Interviewer: The target is an Mss4-like protein from Marasmiineae: MPHKGSCLCGETTIELESTHADQIVCHCTDCRQTSGSAFSTNVLAPKKGVTIKGPVKEYKITAASGNTVTRVFCSNCGSAISHLAAPFGDAQAIQTGNFADFAKIPINTELFVKDRWSGLTPIAHAAQVQAMP

The starting nanobody is: QVQLQESGGGLVQPGGSLRLSCAASGFTFSEYYMYWVRQAPEKGLEWVSTIGDDGSSAYYKDSVKGRFTVSRDNAKNTLYLQMNSLKPEDAAQYYCARDINPKYPQFALPYRGQGTQVTVSS

Folding the sequences together gives this model.
């Protein structure tokens, strides 16, 4: 089922052609700082099925994993849109907070659990991954 | 039942080469992206390489790019990692891995073998 989302100001829109029954939490510091939160929520979607329209800007950084990560955000309002890295292959990580329908989609994986804030407990039935990628 | 079994590890000197193999069974190997990951003592699991389901696309951690080559033989249900110009930092237990989804990575990587040890010492 396709998914449609938008940034805070509405000027950047995202459409996913791929169907997603699960999503990922990432606790790494970069995800916290780019989301302004204790973690980010993501799906990894094939690039060919992702349409991002509107004002965006990129920021490149070397993540703790040693991989170069490109972060994409709305250039008007700053909403985090997606990020790309070599481990993702021909997919990109899409920030699901910009999609209302992801509120009902379960989380099945937590990444970088070594960085989880002490006030959060593990999500039941989600895989617990210490650090990847 | 998904089974993955790695082999081909060993002791080499810096600059040496090794070829790792991974035998897969219990699933339709040709439908899945496959991964090599590694773990050094007292370190977390580290992604090394990804190969697409038909073998036509391959992706590498920056520090191994140009030295390592991932390949697969779908007729033999086997994944390979050719490691050239090995460095002390490459020493680790190496695992082949399969993810939850065939093509859309989740990086849970719940399906791994027992691994094969690569040791690099002068």
């Amino acid at each position: 089922m396709p998914h449609k989302g938008s940034c805070l100001c509405g000027e950047t829109t995202i459409e996913l052609e791929s169907t997603h029954a699960d999503q990922i939490v990432c606790h790494c510091t970069d995800c916290r700082q780019t989301s302004g939160s204790a973690f980010s929520t993501n799906v990894l979607a094939p690039k060919k099925g992702v349409t991002i329209k509107g004002p965006v800007k990129e920021y490149k950084i070397t993540a703790a994993s040693g991989n170069t990560v490109t972060r994409v955000f709305c250039s008007n309002c700053g909403s985090a849109i997606s990020h790309l890295a070599a481990p993702f292959g021909d997919a990109q990580a899409i920030q699901t907070g910009n999609f209302a329908d992801f509120a009902k989609i379960p989380i099945n994986t937590e990444l970088f659990v070594k960085d989880r804030w002490s006030g959060l407990t593990p999500i039941a039935h989600a895989a617990q991954v210490q650090a990847m990628p | 039942q998904v089974q993955l079994q790695e082999s081909g590890g060993g002791l080499v000197q810096p600059g040496g080469s090794l070829r790792l193999s991974c035998a897969a069974s219990g699933f339709t190997f040709s439908e899945y992206y496959m991964y090599w990951v590694r773990q050094a003592p007292e370190k977390g699991l580290e992604w090394v390489s990804t190969i697409g389901d038909d073998g036509s696309s391959a992706y590498y951690k920056d520090s191994v790019k140009g030295r390592f080559t991932v390949s697969r033989d779908n007729a033999k249900n086997t994944l390979y990692l050719q490691m050239n110009s090995l460095k002390p930092e490459d020493a680790a237990q190496y695992y082949c891995a399969r993810d939850i989804n065939p093509k859309y990575p989740q990086f849970a990587l719940p399906y791994r073998g027992q691994g094969t040890q690569v040791t690099v010492s002068s």

Designer: The structures and binding effects here are all computed, not measured.

Interviewer: Numbering sequentially along the nanobody, does L to A at position 109, in CDR3, sacrifice binding strength?

Designer: Yes, predicted strength falls, so the start remains the parent, our best design so far. Neither side chain keeps a steady hold on the target, so contacts don't explain the loss.

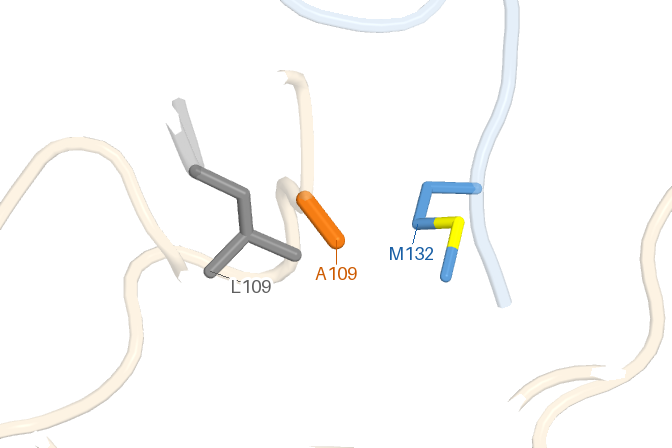
L to A at position 109 with target M132, showing the old side chain gray, the new orange and the target blue. In every panel, a dashed line is a polar contact in that particular model; the discussion ignores those that don't recur across predictions.

Interviewer: How do Y to R at position 59, Y to V at 104 and P to E at 105 alter the interaction?

Designer: The predicted interaction is greatly diminished, with no reliable bound structure. In the parent, these residues rest against target G89, P46 and L44, respectively. Any of the mutations could be responsible.

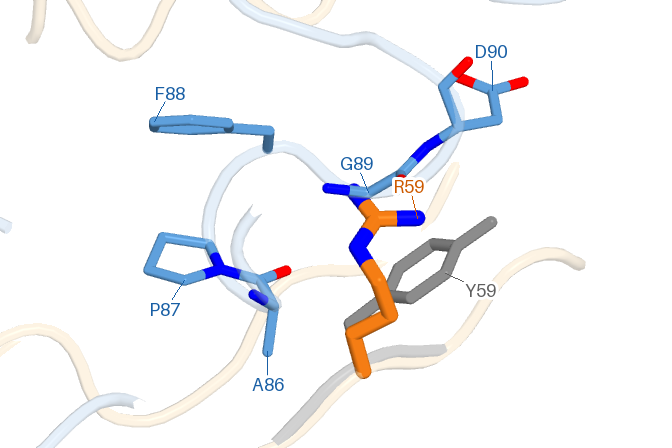
Y to R at position 59, overlaid on the parent's pose, with target P87, G89 and D90.

Interviewer: Claim: Y to W at position 104 makes a better binder. Agree or disagree?

Designer: Agree, it is predicted to bind better and becomes the parent. Both rings lie against target P46, and tryptophan may offer that proline a broader face. Binder Y59 also gains a hydrogen bond to target D90.

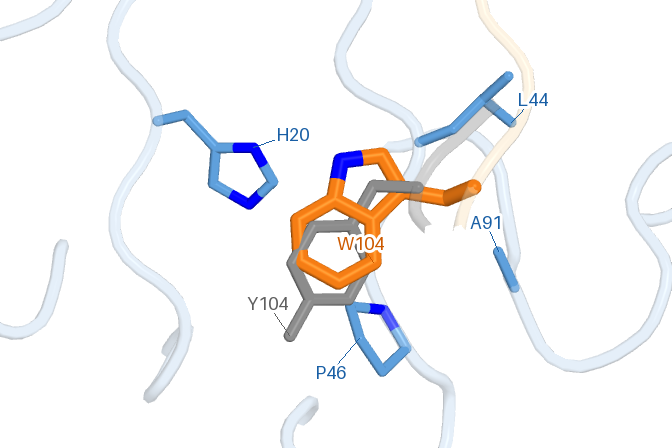
Y to W at position 104, with target L44 and P46.

Interviewer: Does P to E at position 105, with F to M at 107, lose or gain affinity?

Designer: It loses much predicted affinity, and its placement is uncertain. The parent's P105 and F107 both meet target L44 and F88, with F107 also reaching P87, L111, M132 and P133. This nonpolar patch may disfavor a charge, the loss of a ring, or both.

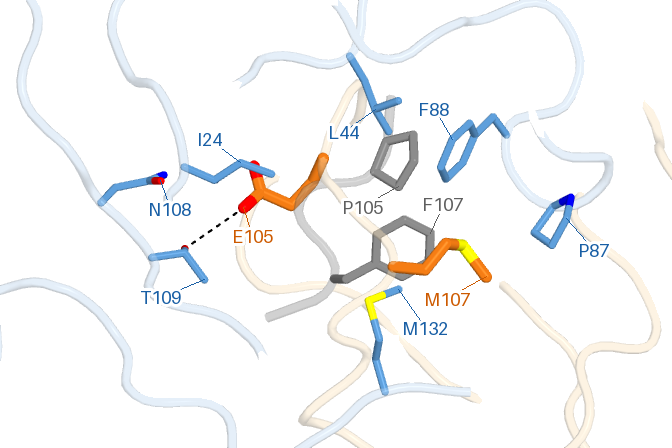
P to E at position 105 and F to M at 107, with target L44, F88 and M132.

Interviewer: Do N to G at position 101, Q to I at 106 and A to G at 108 sacrifice strength?

Designer: Yes, computed strength drops. Binder I106 contacts target I24 and L44 but lacks glutamine's hydrogen bonds to D22 and N108. The nanobody shifts, bringing its framework against target P133 while its F107 leaves target L44 and P87. The glycines might also loosen CDR3.

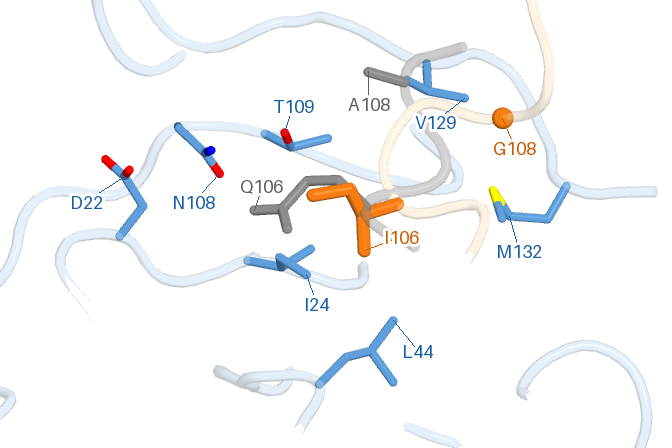
Q to I at position 106 and A to G at 108, with target I24, N108 and V129.

Interviewer: State how F to Y at position 107 alters the interaction.

Designer: It is sharply diminished in the prediction, and no convincing complex emerges. The only addition is a hydroxyl, which suggests that the nonpolar surroundings of binder F107 lack the room or a hydrogen-bond partner for it.

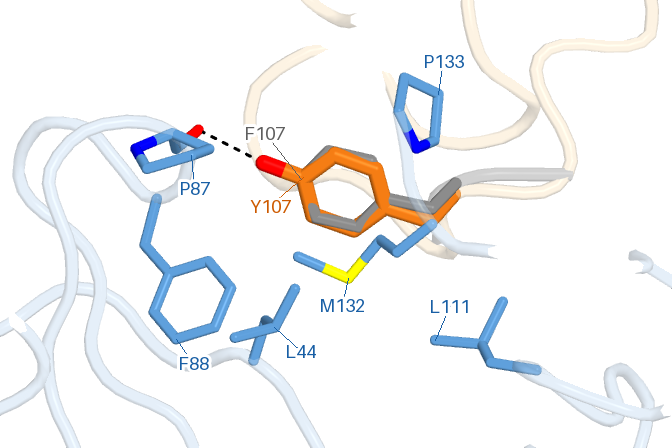
F to Y at position 107, with target F88, L111 and M132.

Interviewer: Claim: T to A at position 50 with S to Q at 57 beats the parent. Agree?

Designer: Disagree; it is expected to bind far worse and cannot be placed reliably. In the parent, these CDR2 residues only graze target P87 and D90, respectively, which hardly explains so large a loss.

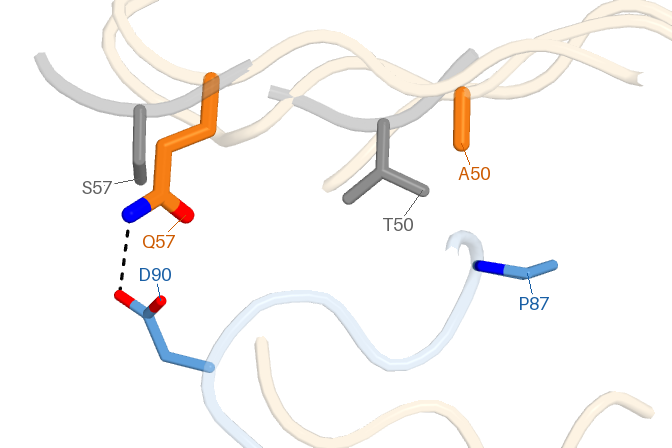
T to A at position 50 and S to Q at 57, with target P87 and D90.

Interviewer: Is affinity lost or gained with I to L at position 100 and A to D at 108?

Designer: Predicted affinity is lost. Binder residue 100 still brushes target N108, while binder D108 settles against target A127. A charge beside that nonpolar residue may be costly, even though binder D62 gains hydrogen bonding to target T68.

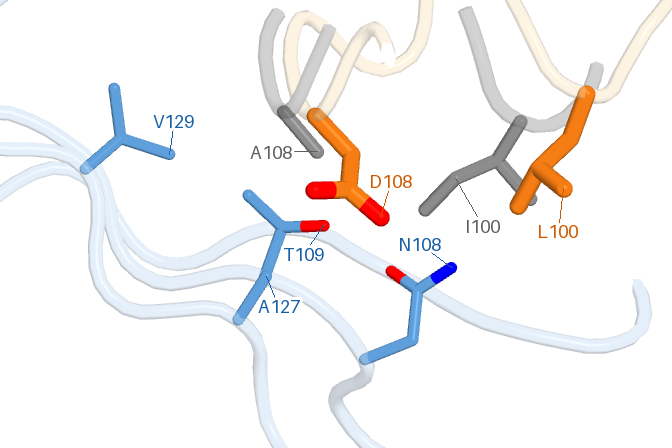
I to L at position 100 and A to D at 108, with target N108 and A127.

Interviewer: Does F to V at position 107 sacrifice strength?

Designer: Yes, a great deal of predicted strength, leaving no trustworthy binding geometry. Valine is nonpolar too, but probably too short to span the target patch from L44 to M132 as phenylalanine does.

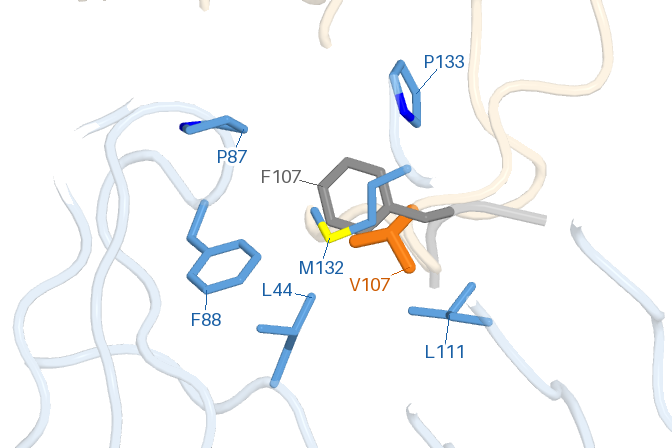
F to V at position 107, with target L44, F88 and M132.

Interviewer: How does the interaction respond to W to V at position 104, P to F at 105 and A to N at 108?

Designer: The modelled interaction is greatly diminished. Binder V104 gives up target P46 and only skims L44, while binder F105 meets L44 and A91 but loses proline's contact with F88. Binder Q106 also stops packing against target N108. This step doesn't isolate a cause.

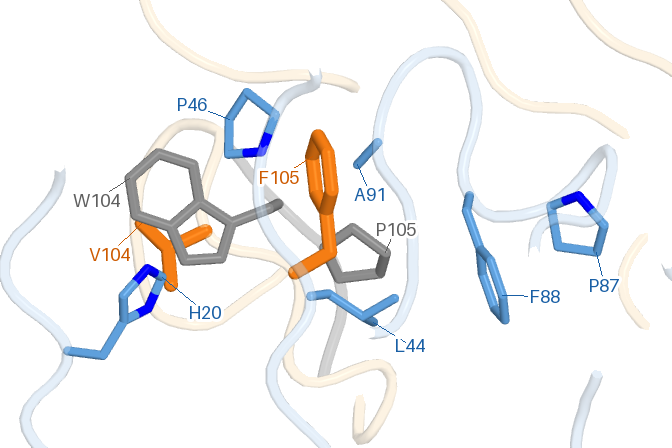
W to V at position 104 and P to F at 105, with target L44, P46 and F88.

Interviewer: Claim: G to R at position 52 with W to V at 104 binds better. Agree or disagree?

Designer: Agree, predicted binding improves, and both mutations enter the parent. Where glycine made no lasting contact, R52 in CDR2 forms a salt bridge with target D90. Binder residue 104 trades target P46 for L44. The charge pairing plausibly helps, though neither mutation is tested alone.

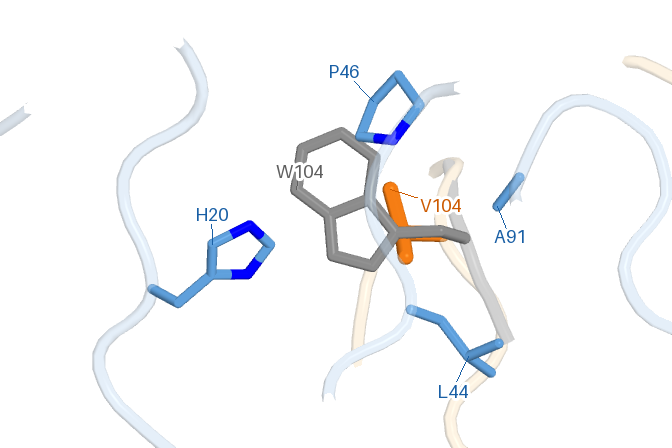
W to V at position 104, with target L44 and P46.

Interviewer: Do R to G at position 52, P to W at 105 and F to W at 107 lose or gain affinity?

Designer: They lose computed affinity heavily. The salt bridge to target D90 disappears, and although both tryptophans reach target L44, neither keeps F88. Lost charge pairing and excess bulk could both contribute.

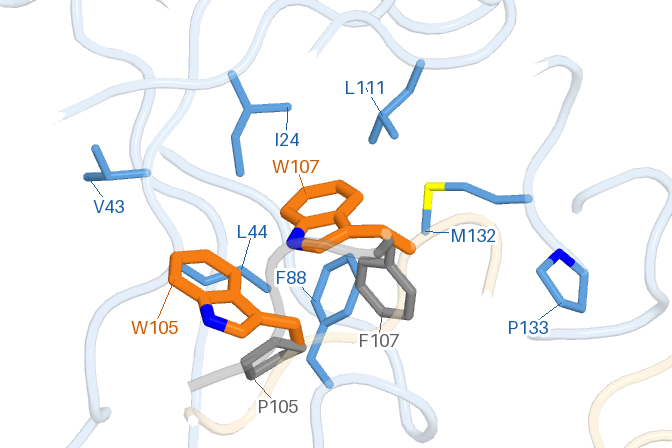
P to W at position 105 and F to W at 107, with target L44, F88 and L111.

Interviewer: Do N to K at position 101, Q to I at 106 and P to A at 110 sacrifice strength?

Designer: No, predicted strength improves, and this becomes the parent. Binder K101 makes a new salt bridge to target D22, I106 lies against target I24 and L44, and A110 has no stable contact. The nanobody shifts, losing some hydrogen bonds but gaining one from its T50 to the backbone of target P87. Since I106 also appears in an earlier losing step, its value may depend on lysine taking over glutamine's partner, D22.

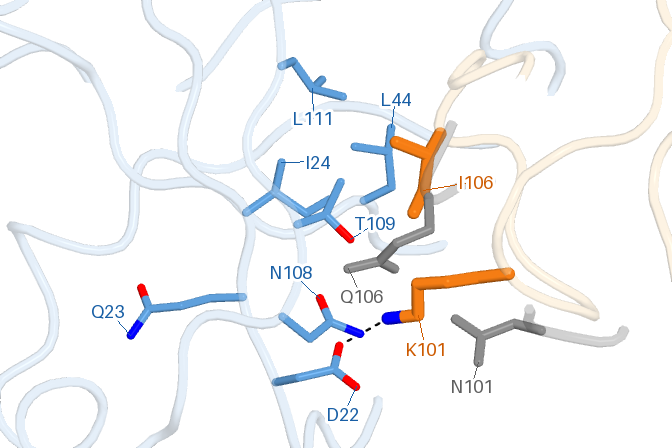
N to K at position 101 and Q to I at 106, with target D22, I24 and L44.

Interviewer: State how Y to G at position 35, in CDR1, alters the interaction.

Designer: The predicted interaction is severely diminished. A light touch on target P87 vanishes, along with binder T50's hydrogen bond to that residue. The tyrosine may brace its neighbors, mattering more than its own contact suggests.

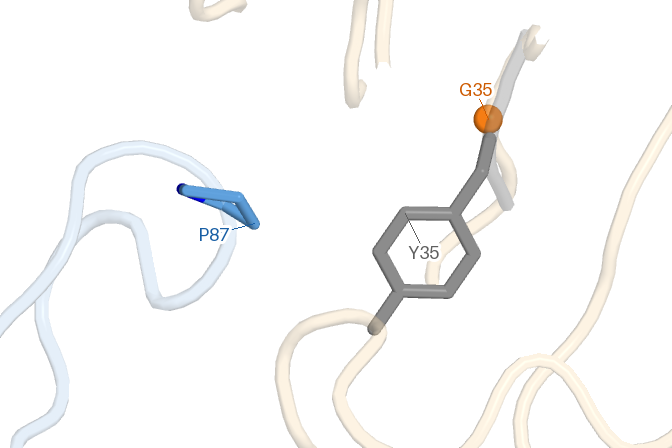
Y to G at position 35, with target P87.

Interviewer: Claim: I to F at position 106 with L to V at 109 improves on the parent. Agree?

Designer: Disagree; it is predicted to bind far worse. Binder F106 retains target I24 and L44, and V109 gains packing against target M132 and P133, so the contacts leave this loss unexplained.

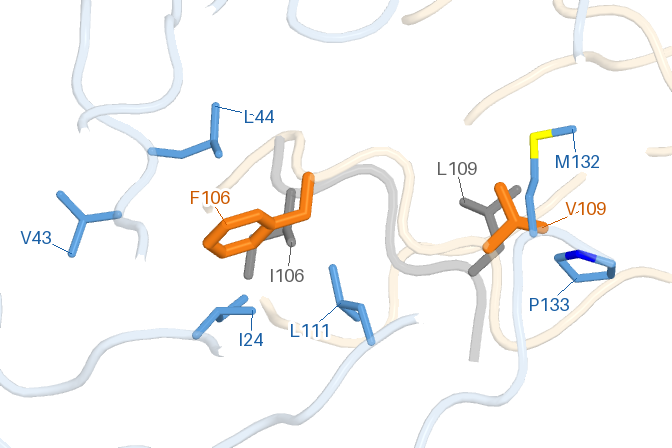
I to F at position 106 and L to V at 109, with target I24, L44 and P133.

Interviewer: Is affinity lost or gained with P to V at position 105 and F to V at 107?

Designer: Expected affinity is lost. Binder V107 keeps target P87, F88 and M132, though perhaps covering them less fully. Binder V105 loses target A91, and binder Y33 loses its hydrogen bond to target D90.

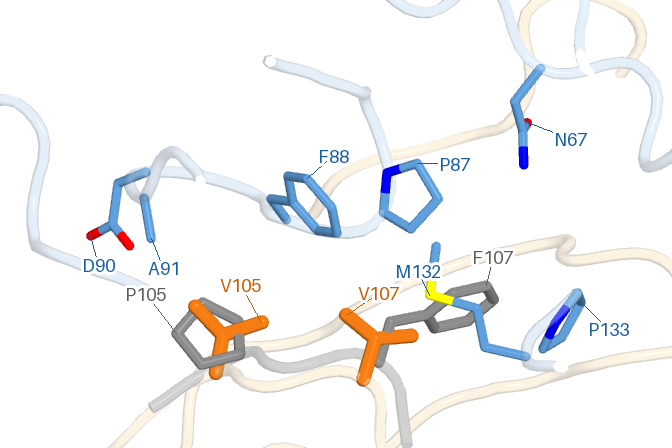
P to V at position 105 and F to V at 107, with target P87, F88 and A91.

Interviewer: Which design ranks best overall?

Designer: The one carrying R52, K101, V104, I106 and A110, predicted to bind far better than the start, with a confidently modelled interface: QVQLQESGGGLVQPGGSLRLSCAASGFTFSEYYMYWVRQAPEKGLEWVSTIRDDGSSAYYKDSVKGRFTVSRDNAKNTLYLQMNSLKPEDAAQYYCARDIKPKVPIFALAYRGQGTQVTVSS

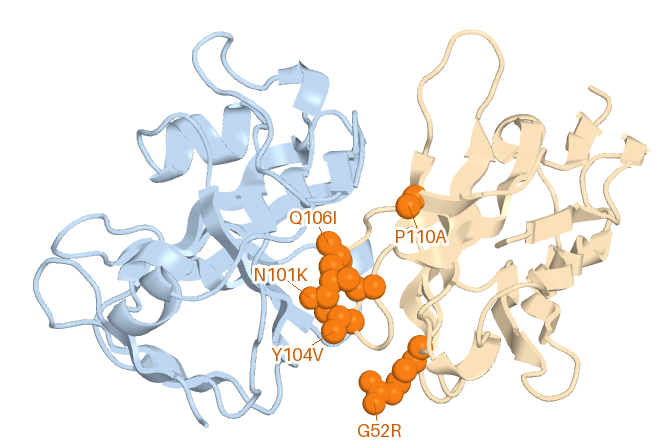
The final complex, with the target pale blue, the binder pale orange and side chains differing from the start as orange spheres.

Interviewer: What does this target want from a binder?

Designer: The predictions favor a nonpolar CDR3 center flanked by positive charges. Binder V104 and I106 cover target L44, with I106 also reaching I24. Binder P105 meets target F88 and A91, and F107 sits against target P87, F88 and M132. Around them, binder R52 and K101 pair with target D90 and D22, while binder Y33, W47, T50 and Y59 hold the target stretch from A86 to D90.

They also favor keeping phenylalanine at 107, tyrosine at 35 and leucine at 109, where lone replacements all rank lower. On the weaker evidence of combined mutations, they favor retaining proline at 105 and avoiding acids at 105 or 108 and large aromatic rings at 105 or 106.